The target is a winged helix-turn-helix transcriptional regulator from unclassified Theionarchaea, or possibly one domain of it.

Target sequence: MKENQKDFLSVLGRSSTKKILEFLDSHDNVQLDNLTHFATSFTLKRLFQELMEFNLIKCHVQMDDEKKVWYELTEKGTKILHALRELERILRSSHTRVGE

Starting antibody Fv, with VH and VL each numbered sequentially: VH: QVQLQESGPGLVAPSQSLSITCTVSGFSRTSRTVNWVRQPPGKGLEWLGMIRKYGSTSYNSALKSRLSISKDNSKSQVFLKMNSLHTDDTARYYCARPIGYYFAYWGQGTTLTVSS VL: DIVLTQSPASLSASVGETVTITCRASGNIGKFLAWYQQKQGKSPQLLVYSASNLADGVPSRFSGSGSGTQYSLKINSLQPEDFGSYYCQHSLVPPFTFGGGTKLEIK

Every structure and outcome here is a computed prediction, and none has been checked by experiment.

## Trial 1: VH 101 and VL 96

The first trial pairs Y to F at position 101 of VH with F to I at position 96 of VL. Y101, in CDR-H3, lies against the target's F23, H27, V30 and N34 and hydrogen-bonds to N34. F96, in CDR-L3, also touches H27.

The mutant is predicted to bind far worse, and the starting Fv remains the working design. No reliable bound structure emerges, so there are no new contacts to inspect. Losing a hydroxyl and an aromatic ring together may loosen the fit around the target's H27, but the two effects can't be separated.

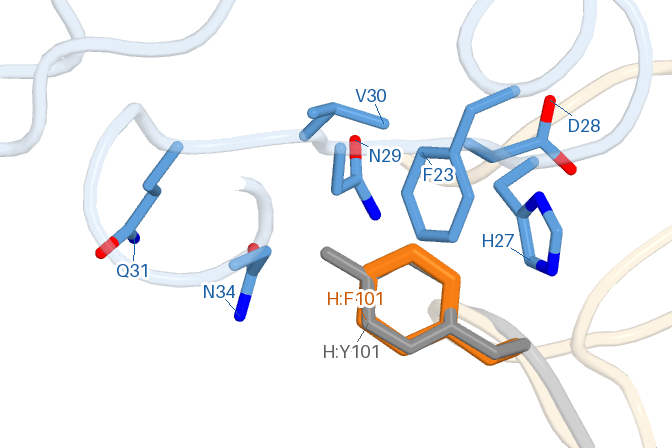
VH Y to F at position 101 near target F23, H27, V30 and N34, with the old side chain gray, the new one orange and target residues blue. Dashes in these pictures mark polar contacts in a single prediction; the text counts only contacts that most of the models share.

## Trial 2: VH 52 and VL 96

Next come R to N at position 52 of VH and F to L at position 96 of VL, the neighbor of the target's H27. R52, in CDR-H2, forms a salt bridge with the target's helical D25 and hydrogen-bonds to its backbone, though it also sits near the positive R85.

Predicted binding is again far worse, with no dependable placement of the antibody. Asparagine is short and neutral, so it cannot replace the salt bridge. That is a plausible cause, but both trials so far also remove the ring of VL F96.

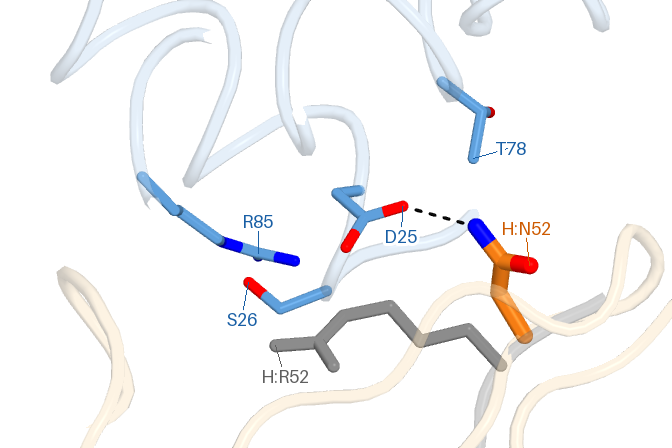
VH R to N at position 52, with target D25, S26, T78 and R85.

## Trial 3: VH 32 and 54

VH takes R to M at position 32 and Y to W at position 54. R32, in CDR-H1, touches the target's D28 and pairs with its E72. Y54, in CDR-H2, rests on the target's T74, E75 and T78, at the start of a helix.

This pair is predicted to bind worse and is set aside. M32 makes no lasting contact, and W54 only grazes the target's L73 and T78. The lost charge pair, a poorer seat for the larger ring, or both could be responsible.

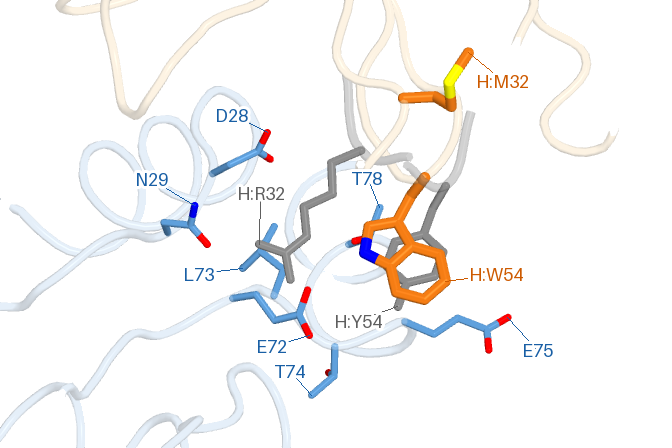
VH R to M at position 32 and Y to W at position 54, with target D28, E72, L73, T74, E75 and T78.

## Trial 4: VH 98

The mutation is P to E at position 98 of VH, in CDR-H3. The proline only brushes D28 on a target loop.

The glutamate version is predicted to bind better and becomes the working design. E98 lies against the target's H27 and hydrogen-bonds to it and to the backbone of D28, while VH Y101 gains a bond to the backbone of target Q31. Glutamate offers reach and hydrogen-bond acceptors that proline's side chain lacks. These apparently outweigh both its closeness to the negative D28 and the loss of the salt bridge from VH R32 to target E72.

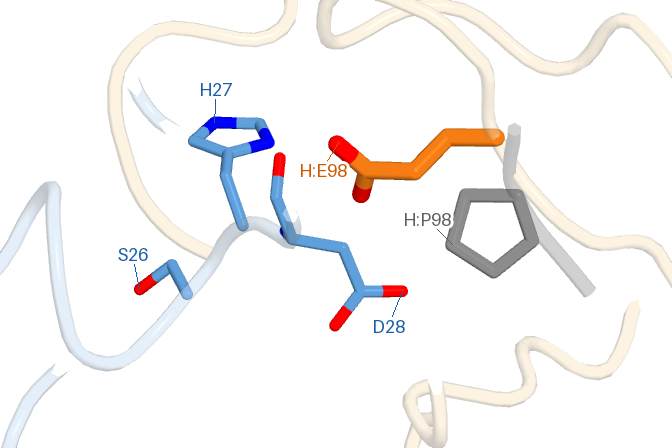
VH P to E at position 98, with target S26, H27 and D28.

## Trial 5: VH 100 and 102

CDR-H3 now receives G to F at position 100 and Y to K at position 102. Neither original VH residue keeps up any contact with the target.

Together they are predicted to bind better, and both are carried forward. F100 settles against the target's N29, Q31, K68 and W70, and its backbone hydrogen-bonds to N29. K102 stays off the target. Elsewhere, VL F32 reaches target N34, and VL L92 trades F38 for F23 and a backbone bond to H27. VH E98 moves away from target D28.

A ring covering tryptophan and the hydrocarbon stem of a lysine is an appealing explanation, although an indirect contribution from VH K102 can't be excluded.

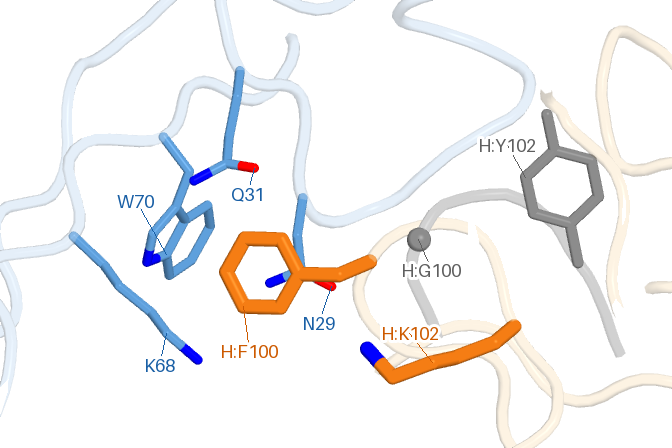
VH G to F at position 100 and Y to K at position 102, with target N29, Q31, K68 and W70.

## Trial 6: VH 99

Between those new contact residues, VH changes from I to Q at position 99. The isoleucine just skims the target's N29.

Predicted binding is essentially unchanged, and the working design keeps I99. Glutamine skims N29 in the same way. A polar group seems to add little when it finds no hydrogen-bond partner.

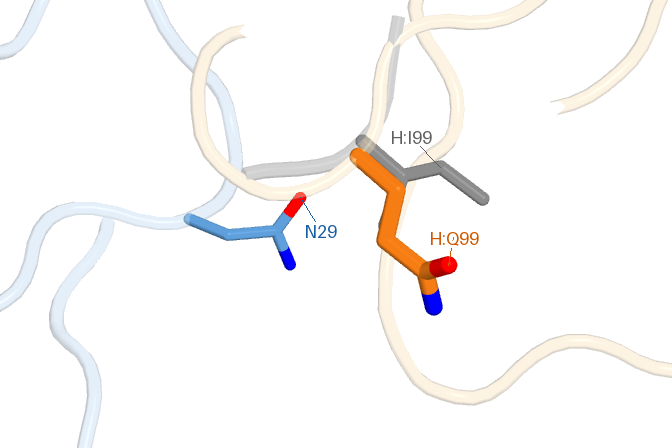
VH I to Q at position 99, beside target N29.

## Trial 7: VH 54 and VL 94

Y to W at position 54 of VH is combined with P to Q at position 94 of VL. Y54 now rests on the target's T74 and E75, and P94, in CDR-L3, sits against its S26.

The combination is predicted to bind worse and is dropped. W54 touches the same residues as the tyrosine, and Q94 adds a hydrogen bond to target S26, so the contacts don't explain the decline. Proline may help shape CDR-L3, or tryptophan may fit less comfortably.

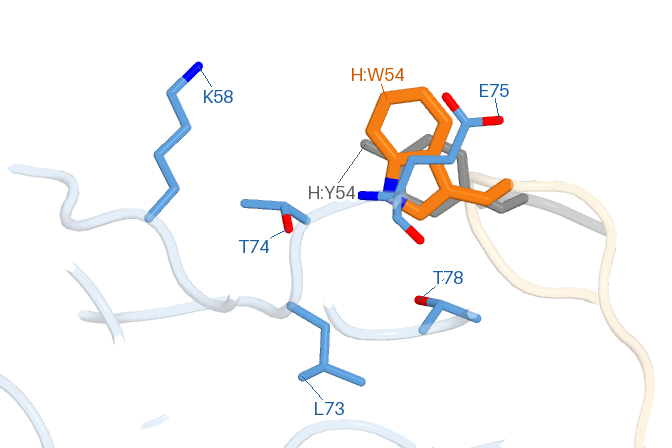
VH Y to W at position 54, with target K58, L73, T74, E75 and T78.

## Trial 8: VH 52 and 54

In CDR-H2 of VH, the mutations are R to D at position 52 and Y to E at position 54. The arginine pairs with the target's D25, and the tyrosine covers its T74 and E75.

The result is predicted to bind far worse, and no trustworthy complex is found. Each new carboxylate would face an acidic target residue, D25 or E75, making repulsion a likely problem on top of the lost salt bridge and ring.

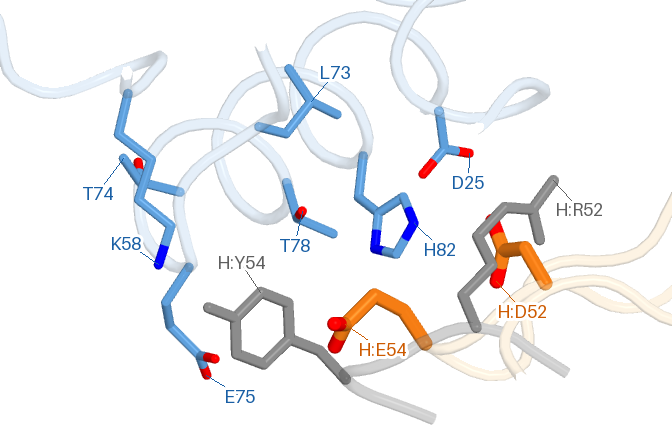
VH R to D at position 52 and Y to E at position 54, with target D25, K58, T74, E75 and T78.

## Trial 9: VL 91

This trial makes S to Y at position 91 of VL, in CDR-L3. The serine hydrogen-bonds to the target's H27 through its backbone.

With tyrosine, the Fv is predicted to bind better, and the mutation joins the working design. Y91 keeps the backbone bond and adds close contact with H27, while VL V93 reaches target E22. VL F96 lets go of H27, and VH Y101 loses its bond to target N34. The probable gain is that one residue now holds the histidine with both its backbone and a ring.

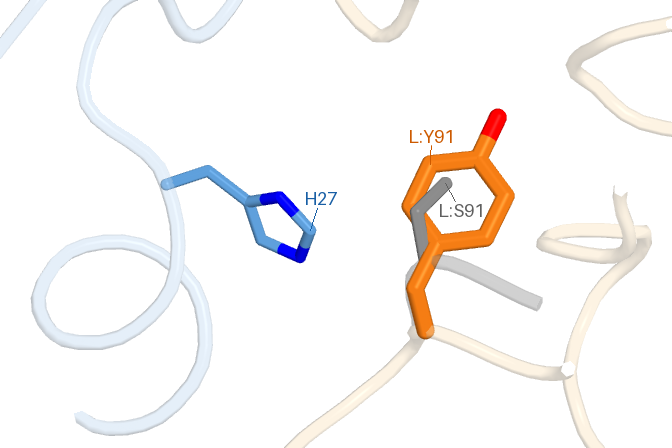
VL S to Y at position 91, beside target H27.

## Trial 10: VL 92

One residue along, VL goes from L to Q at position 92. The leucine touches the target's F23 and F38, and its backbone bonds to H27.

Glutamine is predicted to bind worse, so leucine stays. Q92 retains the F23 contact and the backbone bond but loses F38, and a restored bond from VH Y101 to target N34 doesn't compensate. These phenylalanines presumably prefer a nonpolar neighbor to an amide.

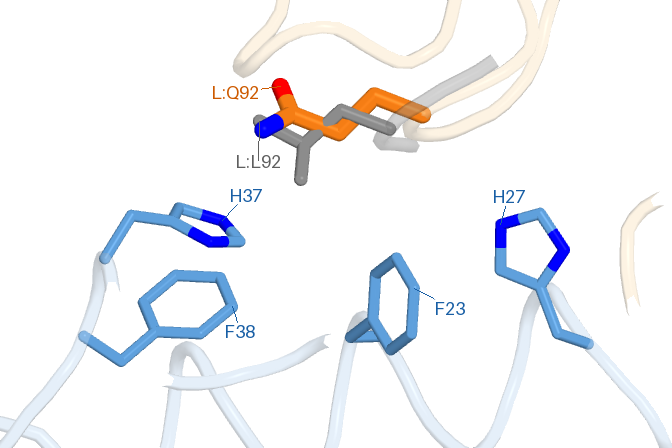
VL L to Q at position 92, with target F23, H27, H37 and F38.

## Trial 11: VH 100 and VL 32

Here the mutations are F to G at position 100 of VH and F to L at position 32 of VL. F100 covers the target's N29, Q31, K68 and W70, while F32, in CDR-L1, touches its F23, N34 and H37.

This design is predicted to bind far worse and isn't kept. G100 only brushes target D28 and N29, L32 keeps just F23, and VL L92 slips off F23 and H27. New hydrogen bonds from VH to target S26 and D28 seem a poor exchange for the surface the rings covered, though each ring's share is unknown.

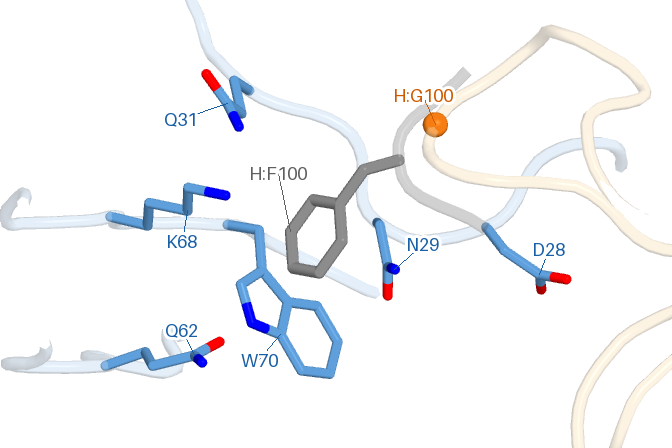
VH F to G at position 100, with target D28, N29, Q31, K68 and W70.

## Trial 12: VH 101

VH changes from Y to L at position 101. The tyrosine now lies against the target's F23, V30 and N34 and bonds to the backbone of Q31.

The two versions are predicted to bind about equally well, and Y101 stays. Leucine gives up the hydrogen bond but touches the same nonpolar patch and adds H27, while nearby VL contacts reshuffle. Hydrophobic filling therefore seems sufficient here. That casts suspicion on the VL mutation in trial 1, though the surrounding design has since changed.

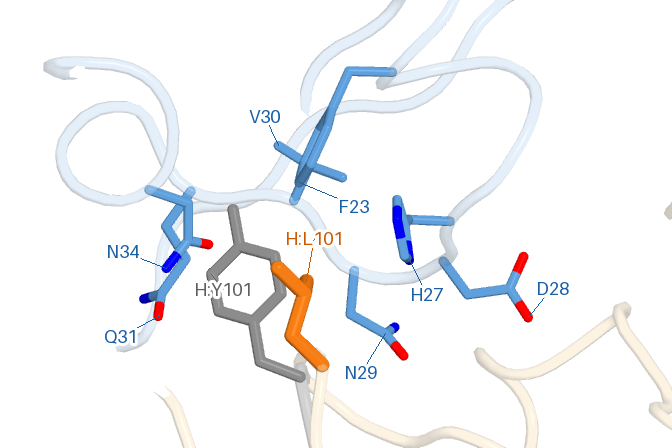
VH Y to L at position 101, with target F23, H27, V30, Q31 and N34.

## Trial 13: VL 30 and 94

VL takes G to L at position 30, in CDR-L1, and P to S at position 94. The glycine grazes the target's H37, and the proline sits against its S26.

Binding is predicted to be far worse, and neither mutation is retained. L30 reaches target F38 and its VL neighbors gain contacts too, but S94 hardly meets S26, and VL L92 loses target F23 and H27. Glycine and proline both have unusual backbone preferences, so replacing either could unsettle these loops.

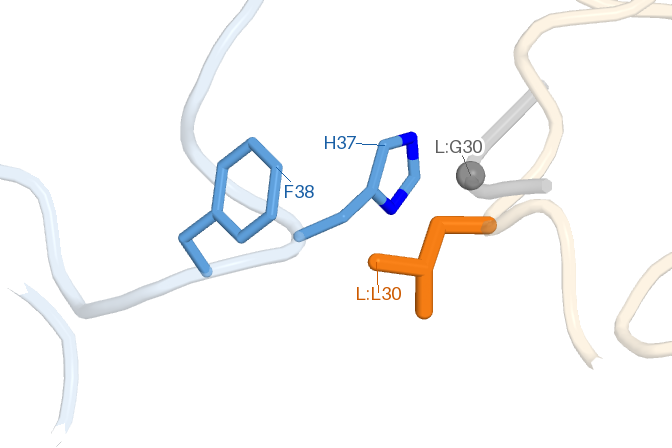
VL G to L at position 30, with target H37 and F38.

## Trial 14: VL 32 and 93

The VL mutations are F to Y at position 32 and V to G at position 93. F32 touches the target's F23, N34 and H37, and V93 touches its E22.

The pair is predicted to bind worse, leaving the working design as it was. Y32 adds target F38 and a hydrogen bond to the backbone of N34. G93, however, loses touch with the target, and VL L92 again releases F23 and H27. A more flexible CDR-L3 may be the cause, or the added hydroxyl may shift the fit.

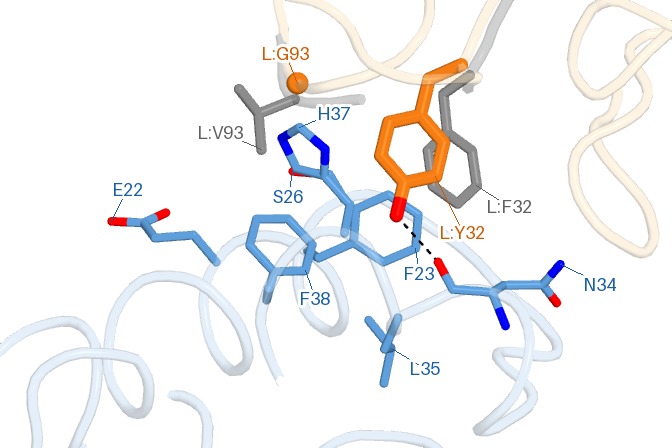
VL F to Y at position 32 and V to G at position 93, with target E22, F23, N34, H37 and F38.

## Trial 15: VH 53

In CDR-H2, VH changes from K to F at position 53. The lysine forms a salt bridge with E72 on a target strand, while lying near the target's similarly charged K58.

Phenylalanine is predicted to bind far worse and is not adopted. It finds no stable contact, and new hydrogen bonds from VH R52 and Y54 don't make up for it. The salt bridge to E72 appears to be worth much more than any relief from repulsion by K58.

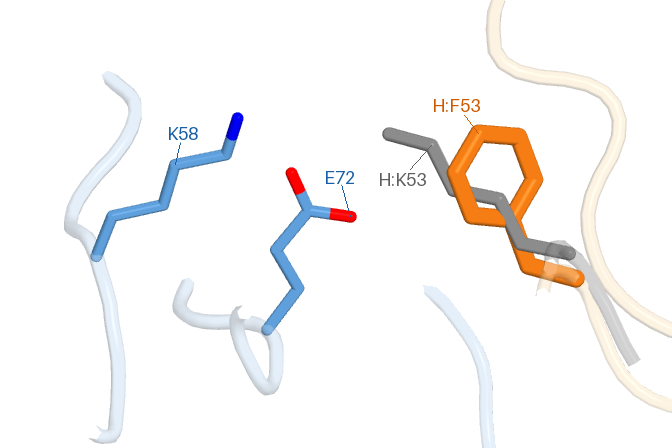
VH K to F at position 53, with target K58 and E72.

## The final design

The best design is the one from trial 9. It carries P to E at position 98, G to F at position 100 and Y to K at position 102 in VH, plus S to Y at position 91 in VL. It is predicted to bind far better than the starting Fv, with a confidently modelled interface.

Final sequence: VH: QVQLQESGPGLVAPSQSLSITCTVSGFSRTSRTVNWVRQPPGKGLEWLGMIRKYGSTSYNSALKSRLSISKDNSKSQVFLKMNSLHTDDTARYYCAREIFYKFAYWGQGTTLTVSS VL: DIVLTQSPASLSASVGETVTITCRASGNIGKFLAWYQQKQGKSPQLLVYSASNLADGVPSRFSGSGSGTQYSLKINSLQPEDFGSYYCQHYLVPPFTFGGGTKLEIK

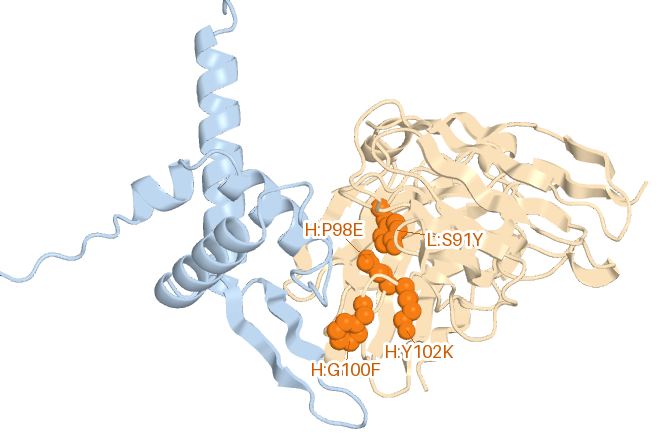
The whole final complex, with the target pale blue, the binder pale orange and side chains that differ from the start as orange spheres.

## What this target wants

The predictions favor surrounding the target's H27 with a hydrogen-bond acceptor at VH 98, an aromatic ring at VL 91 and backbone bonds from VL 91 and 92. The target's F23, V30 and F38 suit nonpolar partners: leucine at VL 92, and tyrosine or leucine at VH 101. Phenylalanines at VH 100, over target K68 and W70, and at VL 32, beside target F23 and H37, also look valuable, though neither was tested alone.

The acidic residues favor positive partners, with VH K53 facing target E72 and, on less direct evidence, VH R52 facing D25. VH Y54 covers target T74 and E75, and VH T33 hydrogen-bonds to D28 in the final model.

The predictions argue against acidic residues at VH 52 and 54, a ring at VH 53 and glutamine at VL 92. Replacing VH Y54 or VL G30, V93, P94 or F96 also calls for caution, although those mutations only came in pairs. An extra hydrogen bond is not reliably a gain here, especially when it comes at the cost of a salt bridge or a snug nonpolar contact.